# Tuning a nanobody against a response regulator receiver protein

How does a binder grip a surface where charged groups, exposed backbone and small hydrophobic patches lie side by side? Polar groups that give up their water need new partners, while nonpolar ones need a close fit. That was the problem posed by this site on a response regulator receiver protein from Methanoregulaceae, possibly one domain of a larger protein. All structures and binding effects described here, however believable, were computed and not measured.

Target sequence: MRPPLKIFYMEDDSQLADLLDCRLKKLGYDVCGHADNAGAAVDGIRTSEPDIALLDIELQGRNEGIAVGDYLLNNTDIPFVYMTGHDESEILEQARRTVPDGFLLKPFDERQLRVAVEMAMRKD

Starting nanobody (VHH): QVQLVESGGALVQPGGSLRLSCAASGFTSPIRKSRWYRQAPGKEREWVAGMVHNSGLTSYEDSVKGRFTISRDDARNTVYLQMNSLKPEDTAVYYCNVLSGRWYWGQGTQVTVSS

Co-folded model of the target and the binder:
Amino acid sequence: MRPPLKIFYMEDDSQLADLLDCRLKKLGYDVCGHADNAGAAVDGIRTSEPDIALLDIELQGRNEGIAVGDYLLNNTDIPFVYMTGHDESEILEQARRTVPDGFLLKPFDERQLRVAVEMAMRKD
Amino acid sequence: QVQLVESGGALVQPGGSLRLSCAASGFTSPIRKSRWYRQAPGKEREWVAGMVHNSGLTSYEDSVKGRFTISRDDARNTVYLQMNSLKPEDTAVYYCNVLSGRWYWGQGTQVTVSS
Repeated sequence: MRPPLKIFYMEDDSQLADLLDCRLKKLGYDVCGHADNAGAAVDGIRTSEPDIALLDIELQGRNEGIAVGDYLLNNTDIPFVYMTGHDESEILEQARRTVPDGFLLKPFDERQLRVAVEMAMRKD
Repeated sequence: QVQLVESGGALVQPGGSLRLSCAASGFTSPIRKSRWYRQAPGKEREWVAGMVHNSGLTSYEDSVKGRFTISRDDARNTVYLQMNSLKPEDTAVYYCNVLSGRWYWGQGTQVTVSS
């Protein structure tokens, strides 16, 4: 049996974080860490070495999720998927420049979450 | 040892098409992601397009959507930019940028759109 994928997530709303954590575990993933800001996320990713990161773009009017995505793009081989509540073209354009492995538009269900993770981990 | 060589840049009339190639050699790991940038005289280098190689997910700068297509040929370890309906404002040096363990830049290829 292969070990479950290790997932790190970044979300600053505690209720949304609890929901996401529960959904990831229900899907059979290993939640290896989480953070609510960019500095903690970078440190946590470094120590937990996840297989994939899920990054909320919209953290209290700051683009801290994109900063973490940019860090991962330039410093690691870790795939990352952005989570966003809005289709704001300026923020999404900044996010696209980091060449993320996917986008999840909030609200999303368990199927959408699983598909996004599977597509980001896909080997072609 | 590791090399990225862009080619395909040319002088072309407005409305014309070009295909840029970015040939990668000496890499020990597959290319995971690629990007195209361009730099017009006196301007900052700007992002044009990006691709995630394992999923085929692509994205484009708004001004090139529908006209430019990023693609790849894994057997040849080559990334492409197909440019259609070229405009004078597309005139620039085009740079390829690939992720294989780390990011590498090519030297650039000149595209000039002028009548």

Residues are numbered sequentially along each chain, not by an antibody scheme. Mutations were always in the nanobody, and each round was compared with the baseline, the best design up to that point.

## Round 1: Positions 57 and 103

Serine in place of Leu57 (CDR2) and glutamate in place of Trp103 (CDR3) weakened predicted binding. The tryptophan had packed against the target's Leu73 and Asn74 and hydrogen-bonded to the Leu73 backbone, whereas glutamate only grazed Asn74. Serine lost the leucine's faint contact with target residues 100–102. Either loss could have mattered.

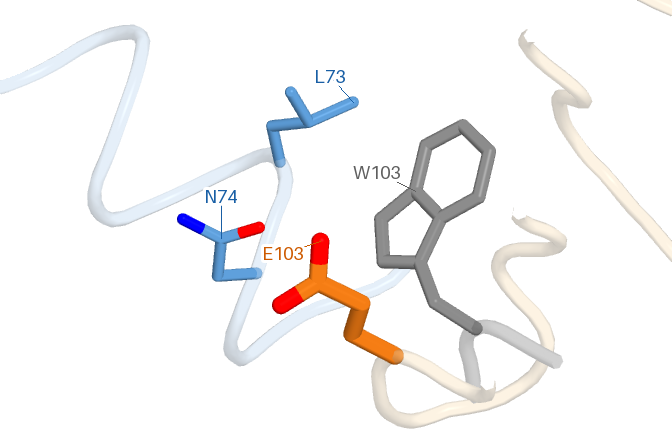
Glutamate in place of Trp103 near Leu73 and Asn74, with the old side chain gray, the new one orange and target residues blue. Here and below, any dashes link polar atoms that lie close in one sampled model; the discussion ignores those that don't recur across predictions.

## Round 2: Position 57

Valine in place of Leu57 was computed to be unfavorable. Leucine had brushed the target's Pro100, Asp101 and Gly102, but the shorter valine reached only Pro100. Even this light contact may have been useful.

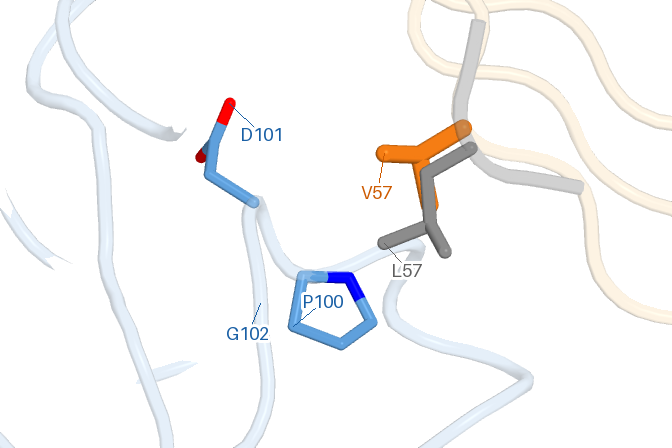
Valine in place of Leu57, with the target's Pro100, Asp101 and Gly102.

## Round 3: Position 101

With tyrosine in place of Gly101 in CDR3, predicted binding was weaker. Glycine had lain at the edge of the target's Asp77, and tyrosine found no lasting partner. The ring apparently added bulk with nothing in return.

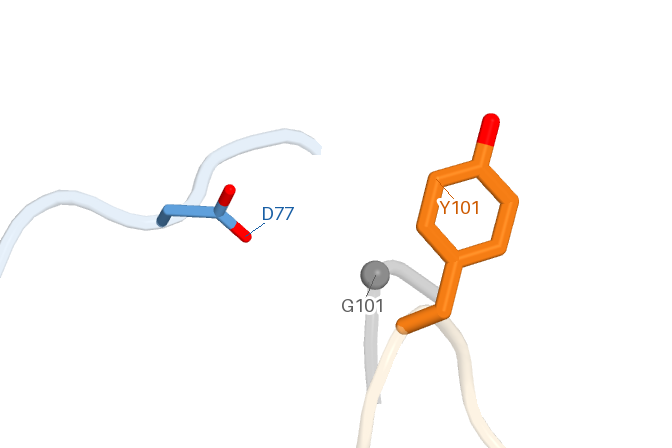
Tyrosine in place of Gly101, with the target's Asp77.

## Round 4: Position 53

Lysine in place of His53 in CDR2 strengthened predicted binding and entered the baseline. Both residues only skimmed the target's Asp124, so direct contact did not explain the gain, though a positive charge may suit that acidic neighbor. Elsewhere, the binder's Arg32 gained a salt bridge to the target's Asp101 and packing on Pro79, and the binder's Glu61 no longer sat near the like-charged target Glu93.

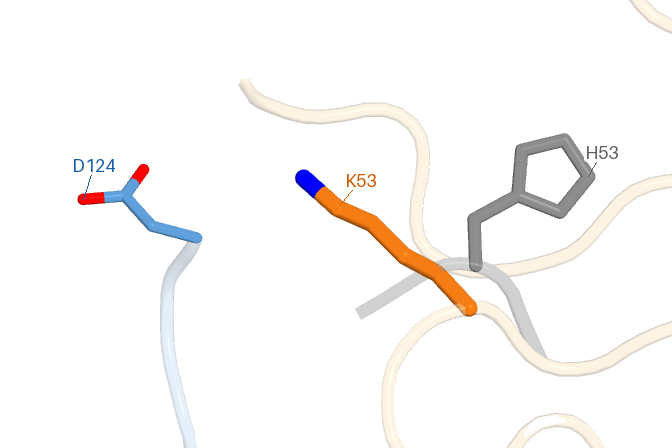
Lysine in place of His53, with the target's Asp124.

## Round 5: Positions 32 and 54

Lysine in place of Arg32 (CDR1), together with histidine in place of Asn54 (CDR2), was computed to be highly unfavorable. Arginine had bridged the target's Asp77 and Asp101, and asparagine had hydrogen-bonded to the backbone of its Ala120 and Arg122. The variant could not be placed reliably on the target, so its contacts were unknown.

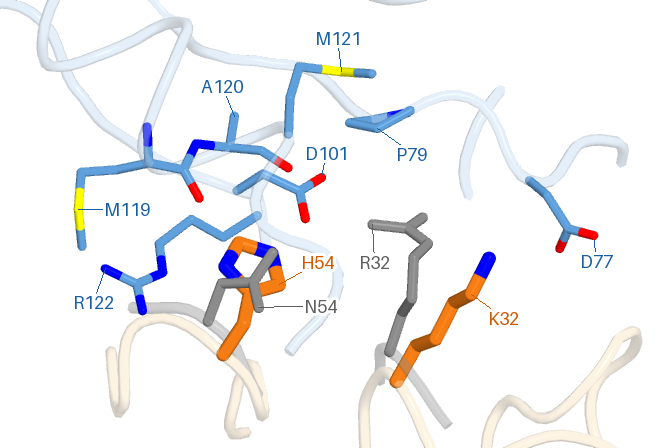
Lysine in place of Arg32 and histidine in place of Asn54, with the target's Asp77, Asp101, Ala120 and Arg122.

## Round 6: Positions 54 and 103

Histidine in place of Asn54 and serine in place of Trp103 made predicted binding much weaker. Histidine kept the hydrogen bonds to the target's Ala120 and Arg122 and packed more widely. Serine gave up the tryptophan's hold on the target's Leu73 and hardly reached Asn74. The contacts alone could not apportion the loss.

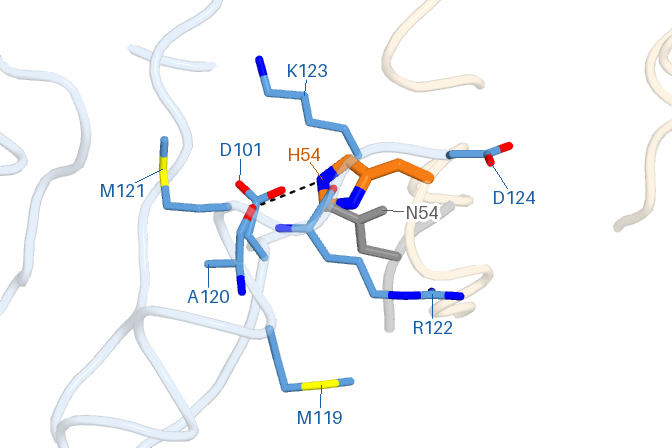
Histidine in place of Asn54, with the target's Ala120, Arg122 and Lys123.

## Round 7: Position 100

Predicted binding weakened with leucine in place of Ser100 in CDR3. Serine's marginal contact with the target's Asp77 disappeared, as did contacts that the flanking binder residues Leu99 and Gly101 had made with it. The larger side chain may have unsettled the loop.

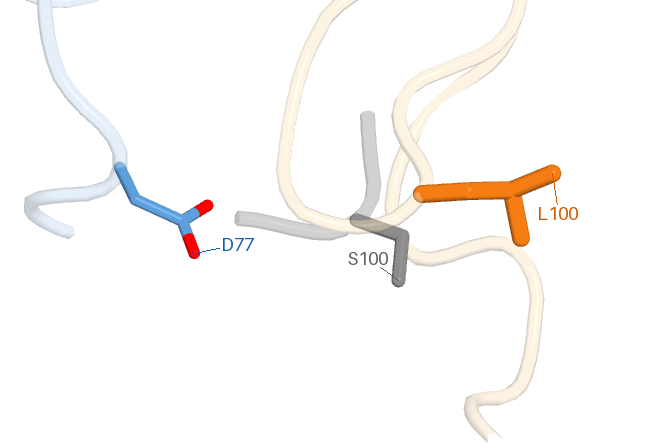
Leucine in place of Ser100, with the target's Asp77.

## Round 8: Position 55

Asparagine in place of Ser55 in CDR2 was computed to be unfavorable. It turned a glancing contact with the target's Asp101 into a hydrogen bond to that residue's backbone. However, the binder's Asn54 lost its bond to Ala120, and its Arg32 and Leu99 lost packing. In this setting, the new bond seemingly did not cover those costs.

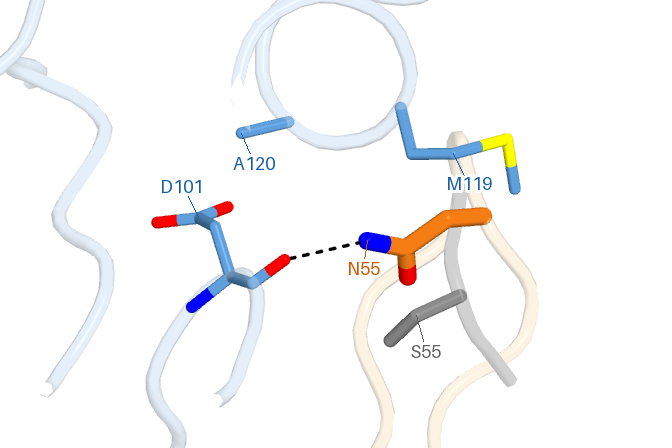
Asparagine in place of Ser55, with the target's Asp101, Met119 and Ala120.

## Round 9: Positions 53 and 57

Phenylalanine in place of Lys53 and tyrosine in place of Leu57 left predicted binding far weaker. Lysine had sat loosely by the target's Asp124, and leucine by its Arg96 and residues 100–103. Two rings may have crowded CDR2, but no trustworthy model of the complex emerged to show it.

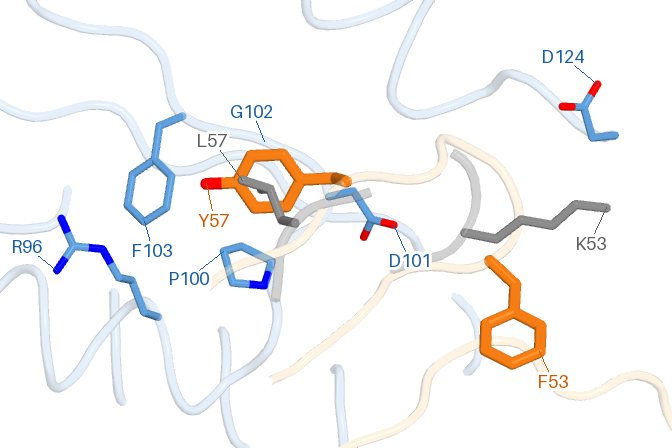
Phenylalanine in place of Lys53 and tyrosine in place of Leu57, with the target's Arg96, Pro100, Phe103 and Asp124.

## Round 10: Position 32

On its own, lysine in place of Arg32 was computed to be strongly unfavorable. The salt bridges to the target's Asp77 and Asp101 vanished, along with the backbone hydrogen bond and packing. Only a faint touch on Asp77 remained, and the nanobody shifted. Charge alone was evidently insufficient: arginine's broad guanidinium group can probably span partners that lysine's single amine cannot. This mutation could have accounted for round 5.

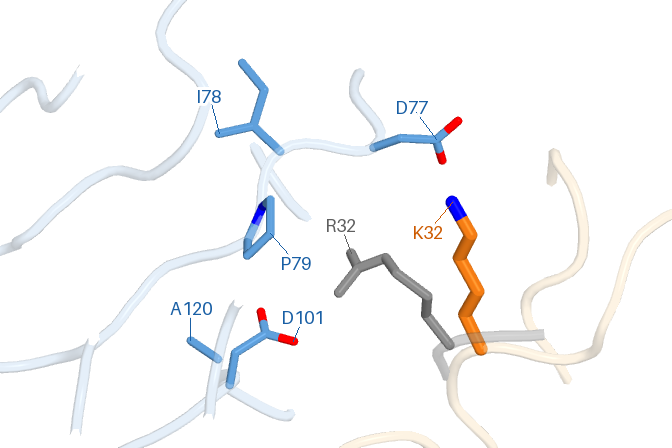
Lysine in place of Arg32, with the target's Asp77, Pro79 and Asp101.

## Round 11: Positions 55 and 103

Asparagine in place of Ser55, paired with serine in place of Trp103, gave stronger predicted binding, and both were carried forward. The nanobody settled into a new position, where Asn55 hydrogen-bonded to the backbone of the target's Asp101 and Met119. Ser103 traded the tryptophan's Leu73 contacts for hydrogen bonds and packing with the target's Asn74.

Asn55 alone had been unfavorable, and Ser103 had fared badly alongside His54. The mutations therefore seemed to depend on context, with the small serine perhaps permitting a pose that suited the asparagine.

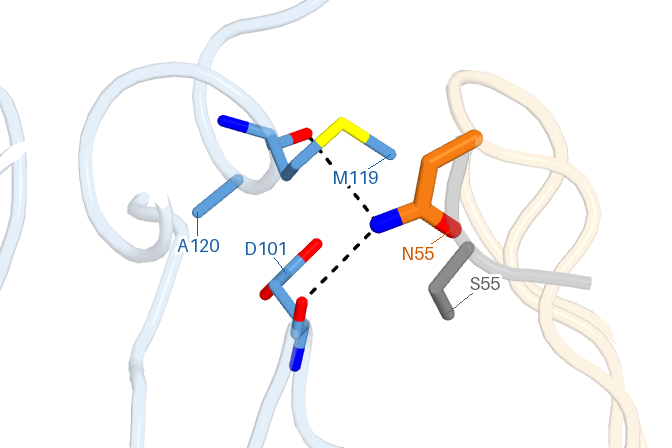
Asparagine in place of Ser55, with the target's Asp101, Met119 and Ala120.

## Round 12: Positions 59 and 101

Tryptophan in place of Ser59 (CDR2) and lysine in place of Gly101 were computed to be favorable, and the pair joined the baseline. Serine had packed only on the target's Arg96. Tryptophan also covered Val99, Pro100 and Phe103, a nonpolar patch suited to a broad ring, and hydrogen-bonded to the Pro100 backbone. Lysine kept the main-chain bonds that glycine now made to the target's Thr76 and Asp77, and added packing on Asp77. Neither mutation was tested alone.

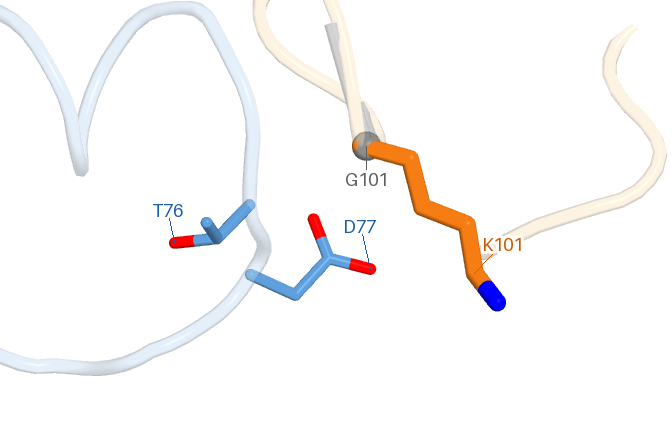
Lysine in place of Gly101, with the target's Thr76 and Asp77.

## Round 13: Positions 33 and 101

Arginine in place of both Lys33 (CDR1) and Lys101 weakened predicted binding. Arg33 retained the lysine's contacts with the target's Leu73, Val99 and Asp101 and also reached Phe80. Arg101 added a salt bridge to the target's Asp77. These apparent gains left the decline unexplained.

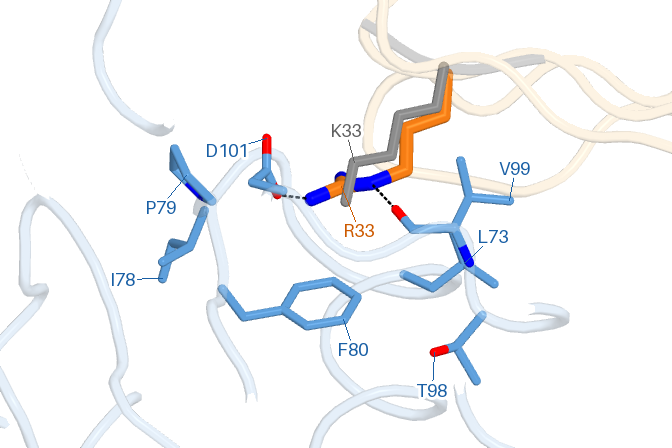
Arginine in place of Lys33, with the target's Leu73, Phe80, Val99 and Asp101.

## Round 14: Positions 101 and 103

Asparagine in place of Lys101 and isoleucine in place of Ser103 were computed to be unfavorable together. Asn101 let go of the target's Thr76 and Asp77. Isoleucine still packed on the target's Asn74 but, lacking a hydroxyl, lost the hydrogen bond. CDR3 thus shed polar contacts at both positions, a plausible cause.

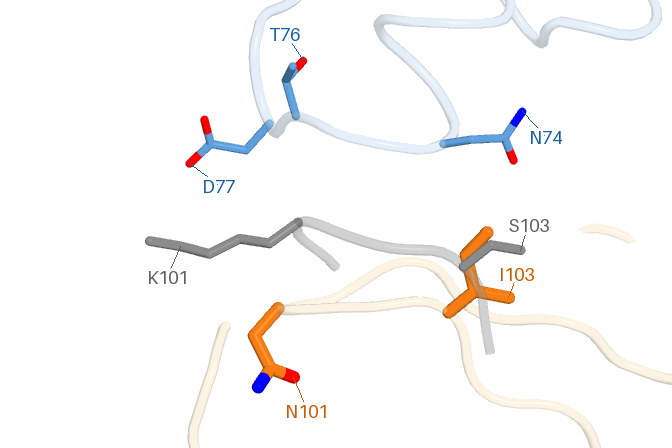
Asparagine in place of Lys101 and isoleucine in place of Ser103, with the target's Asn74, Thr76 and Asp77.

## Round 15: Positions 55 and 103

Predicted binding was much weaker with tyrosine in place of Asn55 and tryptophan in place of Ser103. Tyrosine packed on the target's Met119 but lost both of the amide's backbone bonds. Tryptophan regained the target's Leu73 and hydrogen-bonded to Asn74, while the binder's Arg32 switched its salt bridge from Asp101 to Asp77. Loosening the hold on the target's Asp101 may have been costly.

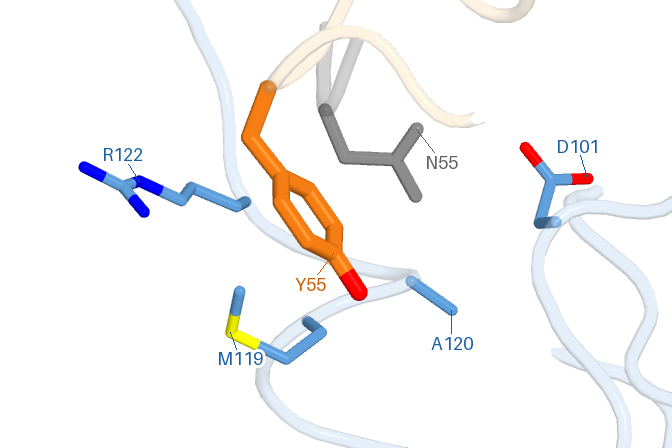
Tyrosine in place of Asn55, with the target's Asp101 and Met119.

## Round 16: Positions 59 and 99

Proline in place of Trp59 and tyrosine in place of Leu99 (CDR3) yielded weaker predicted binding. Proline kept only the contact with the target's Arg96, uncovering Val99, Pro100 and Phe103. Tyrosine extended the leucine's packing from the target's Leu73 to Asn74. The lost tryptophan contacts were the likelier cause, though this was not isolated.

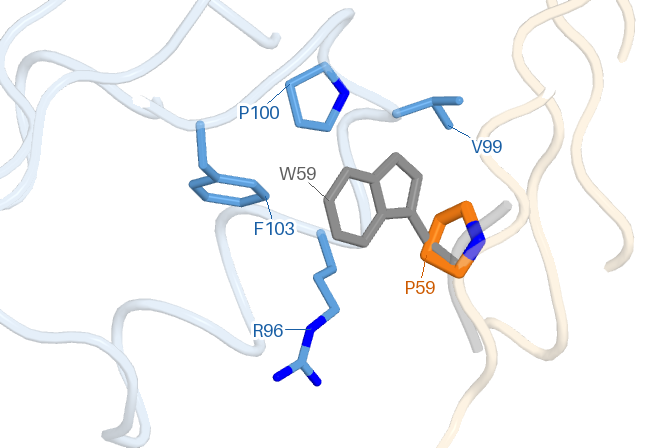
Proline in place of Trp59, with the target's Arg96, Val99, Pro100 and Phe103.

## Round 17: Position 35

Glutamate in place of Arg35 in CDR1 was computed to be severely unfavorable. Arginine had packed on the target's Val99 and hydrogen-bonded to the backbone of Arg97. Glutamate is shorter and cannot donate a hydrogen bond to a carbonyl, which may explain the result, although the variant's binding position was uncertain.

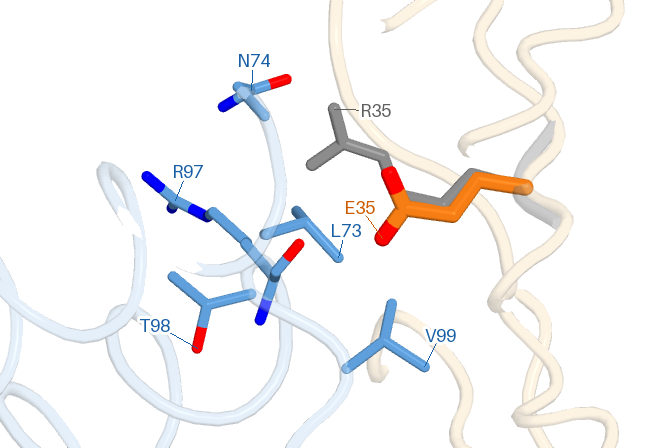
Glutamate in place of Arg35, overlaid on the earlier design's pose, with the target's Arg97 and Val99.

## Round 18: Position 99

Tryptophan in place of Leu99 left predicted binding essentially unchanged and was not kept. It exchanged packing on the target's Leu73 for packing along Asn74 to Asp77 and a bond to the Asn74 backbone. Meanwhile, the binder's Arg35 lost its bond to the target's Arg97 and gained one to Asn74. Gains and losses appeared to cancel.

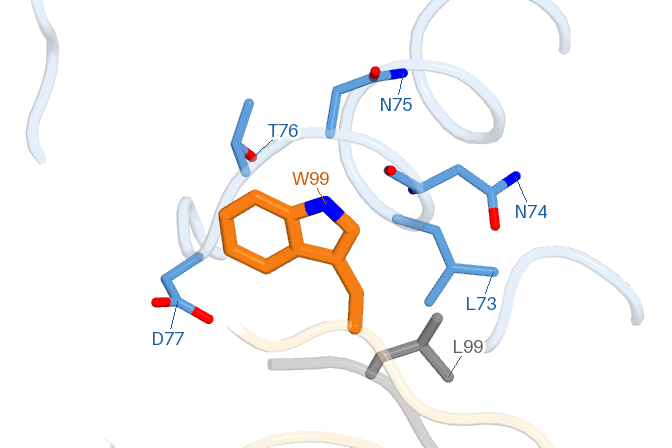
Tryptophan in place of Leu99, with target residues Leu73 to Asp77.

## What this target wants from a binder

The best design came from round 12 and differed from the start by Lys53, Asn55, Trp59, Lys101 and Ser103. Its interface was modelled with confidence, and its predicted binding was far stronger than the starting nanobody's.

Final sequence: QVQLVESGGALVQPGGSLRLSCAASGFTSPIRKSRWYRQAPGKEREWVAGMVKNNGLTWYEDSVKGRFTISRDDARNTVYLQMNSLKPEDTAVYYCNVLSKRSYWGQGTQVTVSS

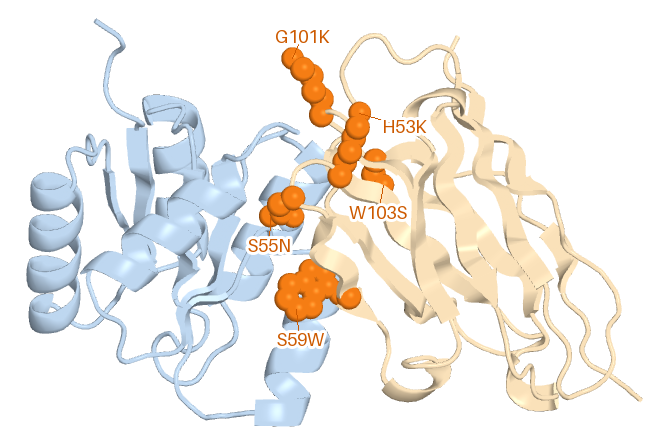
The final complex, with the target pale blue, the binder pale orange and the side chains that differ from the start as orange spheres.

The predictions favored a basic CDR1. Position 32 needed arginine to engage the target's Asp77 and Asp101, Lys33 also paired with Asp101, and Arg35 bonded to the target's Arg97 backbone.

In CDR2, they favored lysine at 53, leucine at 57 and a small amide at 55 to meet exposed backbone, the last only in company with serine at 103. The best design also laid a broad aromatic ring at 59 over the target's Val99, Pro100 and Phe103. In CDR3, it held the target's Thr76 and Asp77 through Lys101, and Asn74 through Ser103.

The predictions argued against lysine at 32, an acid at 35, valine at 57, leucine at 100 and tyrosine at 101. Both designs with histidine at 54 also fared poorly, though each carried another mutation. Extra contacts were no guarantee of stronger predicted binding, so the favored changes were those that added to the interface while sparing its hold on the target's Asp77 and Asp101.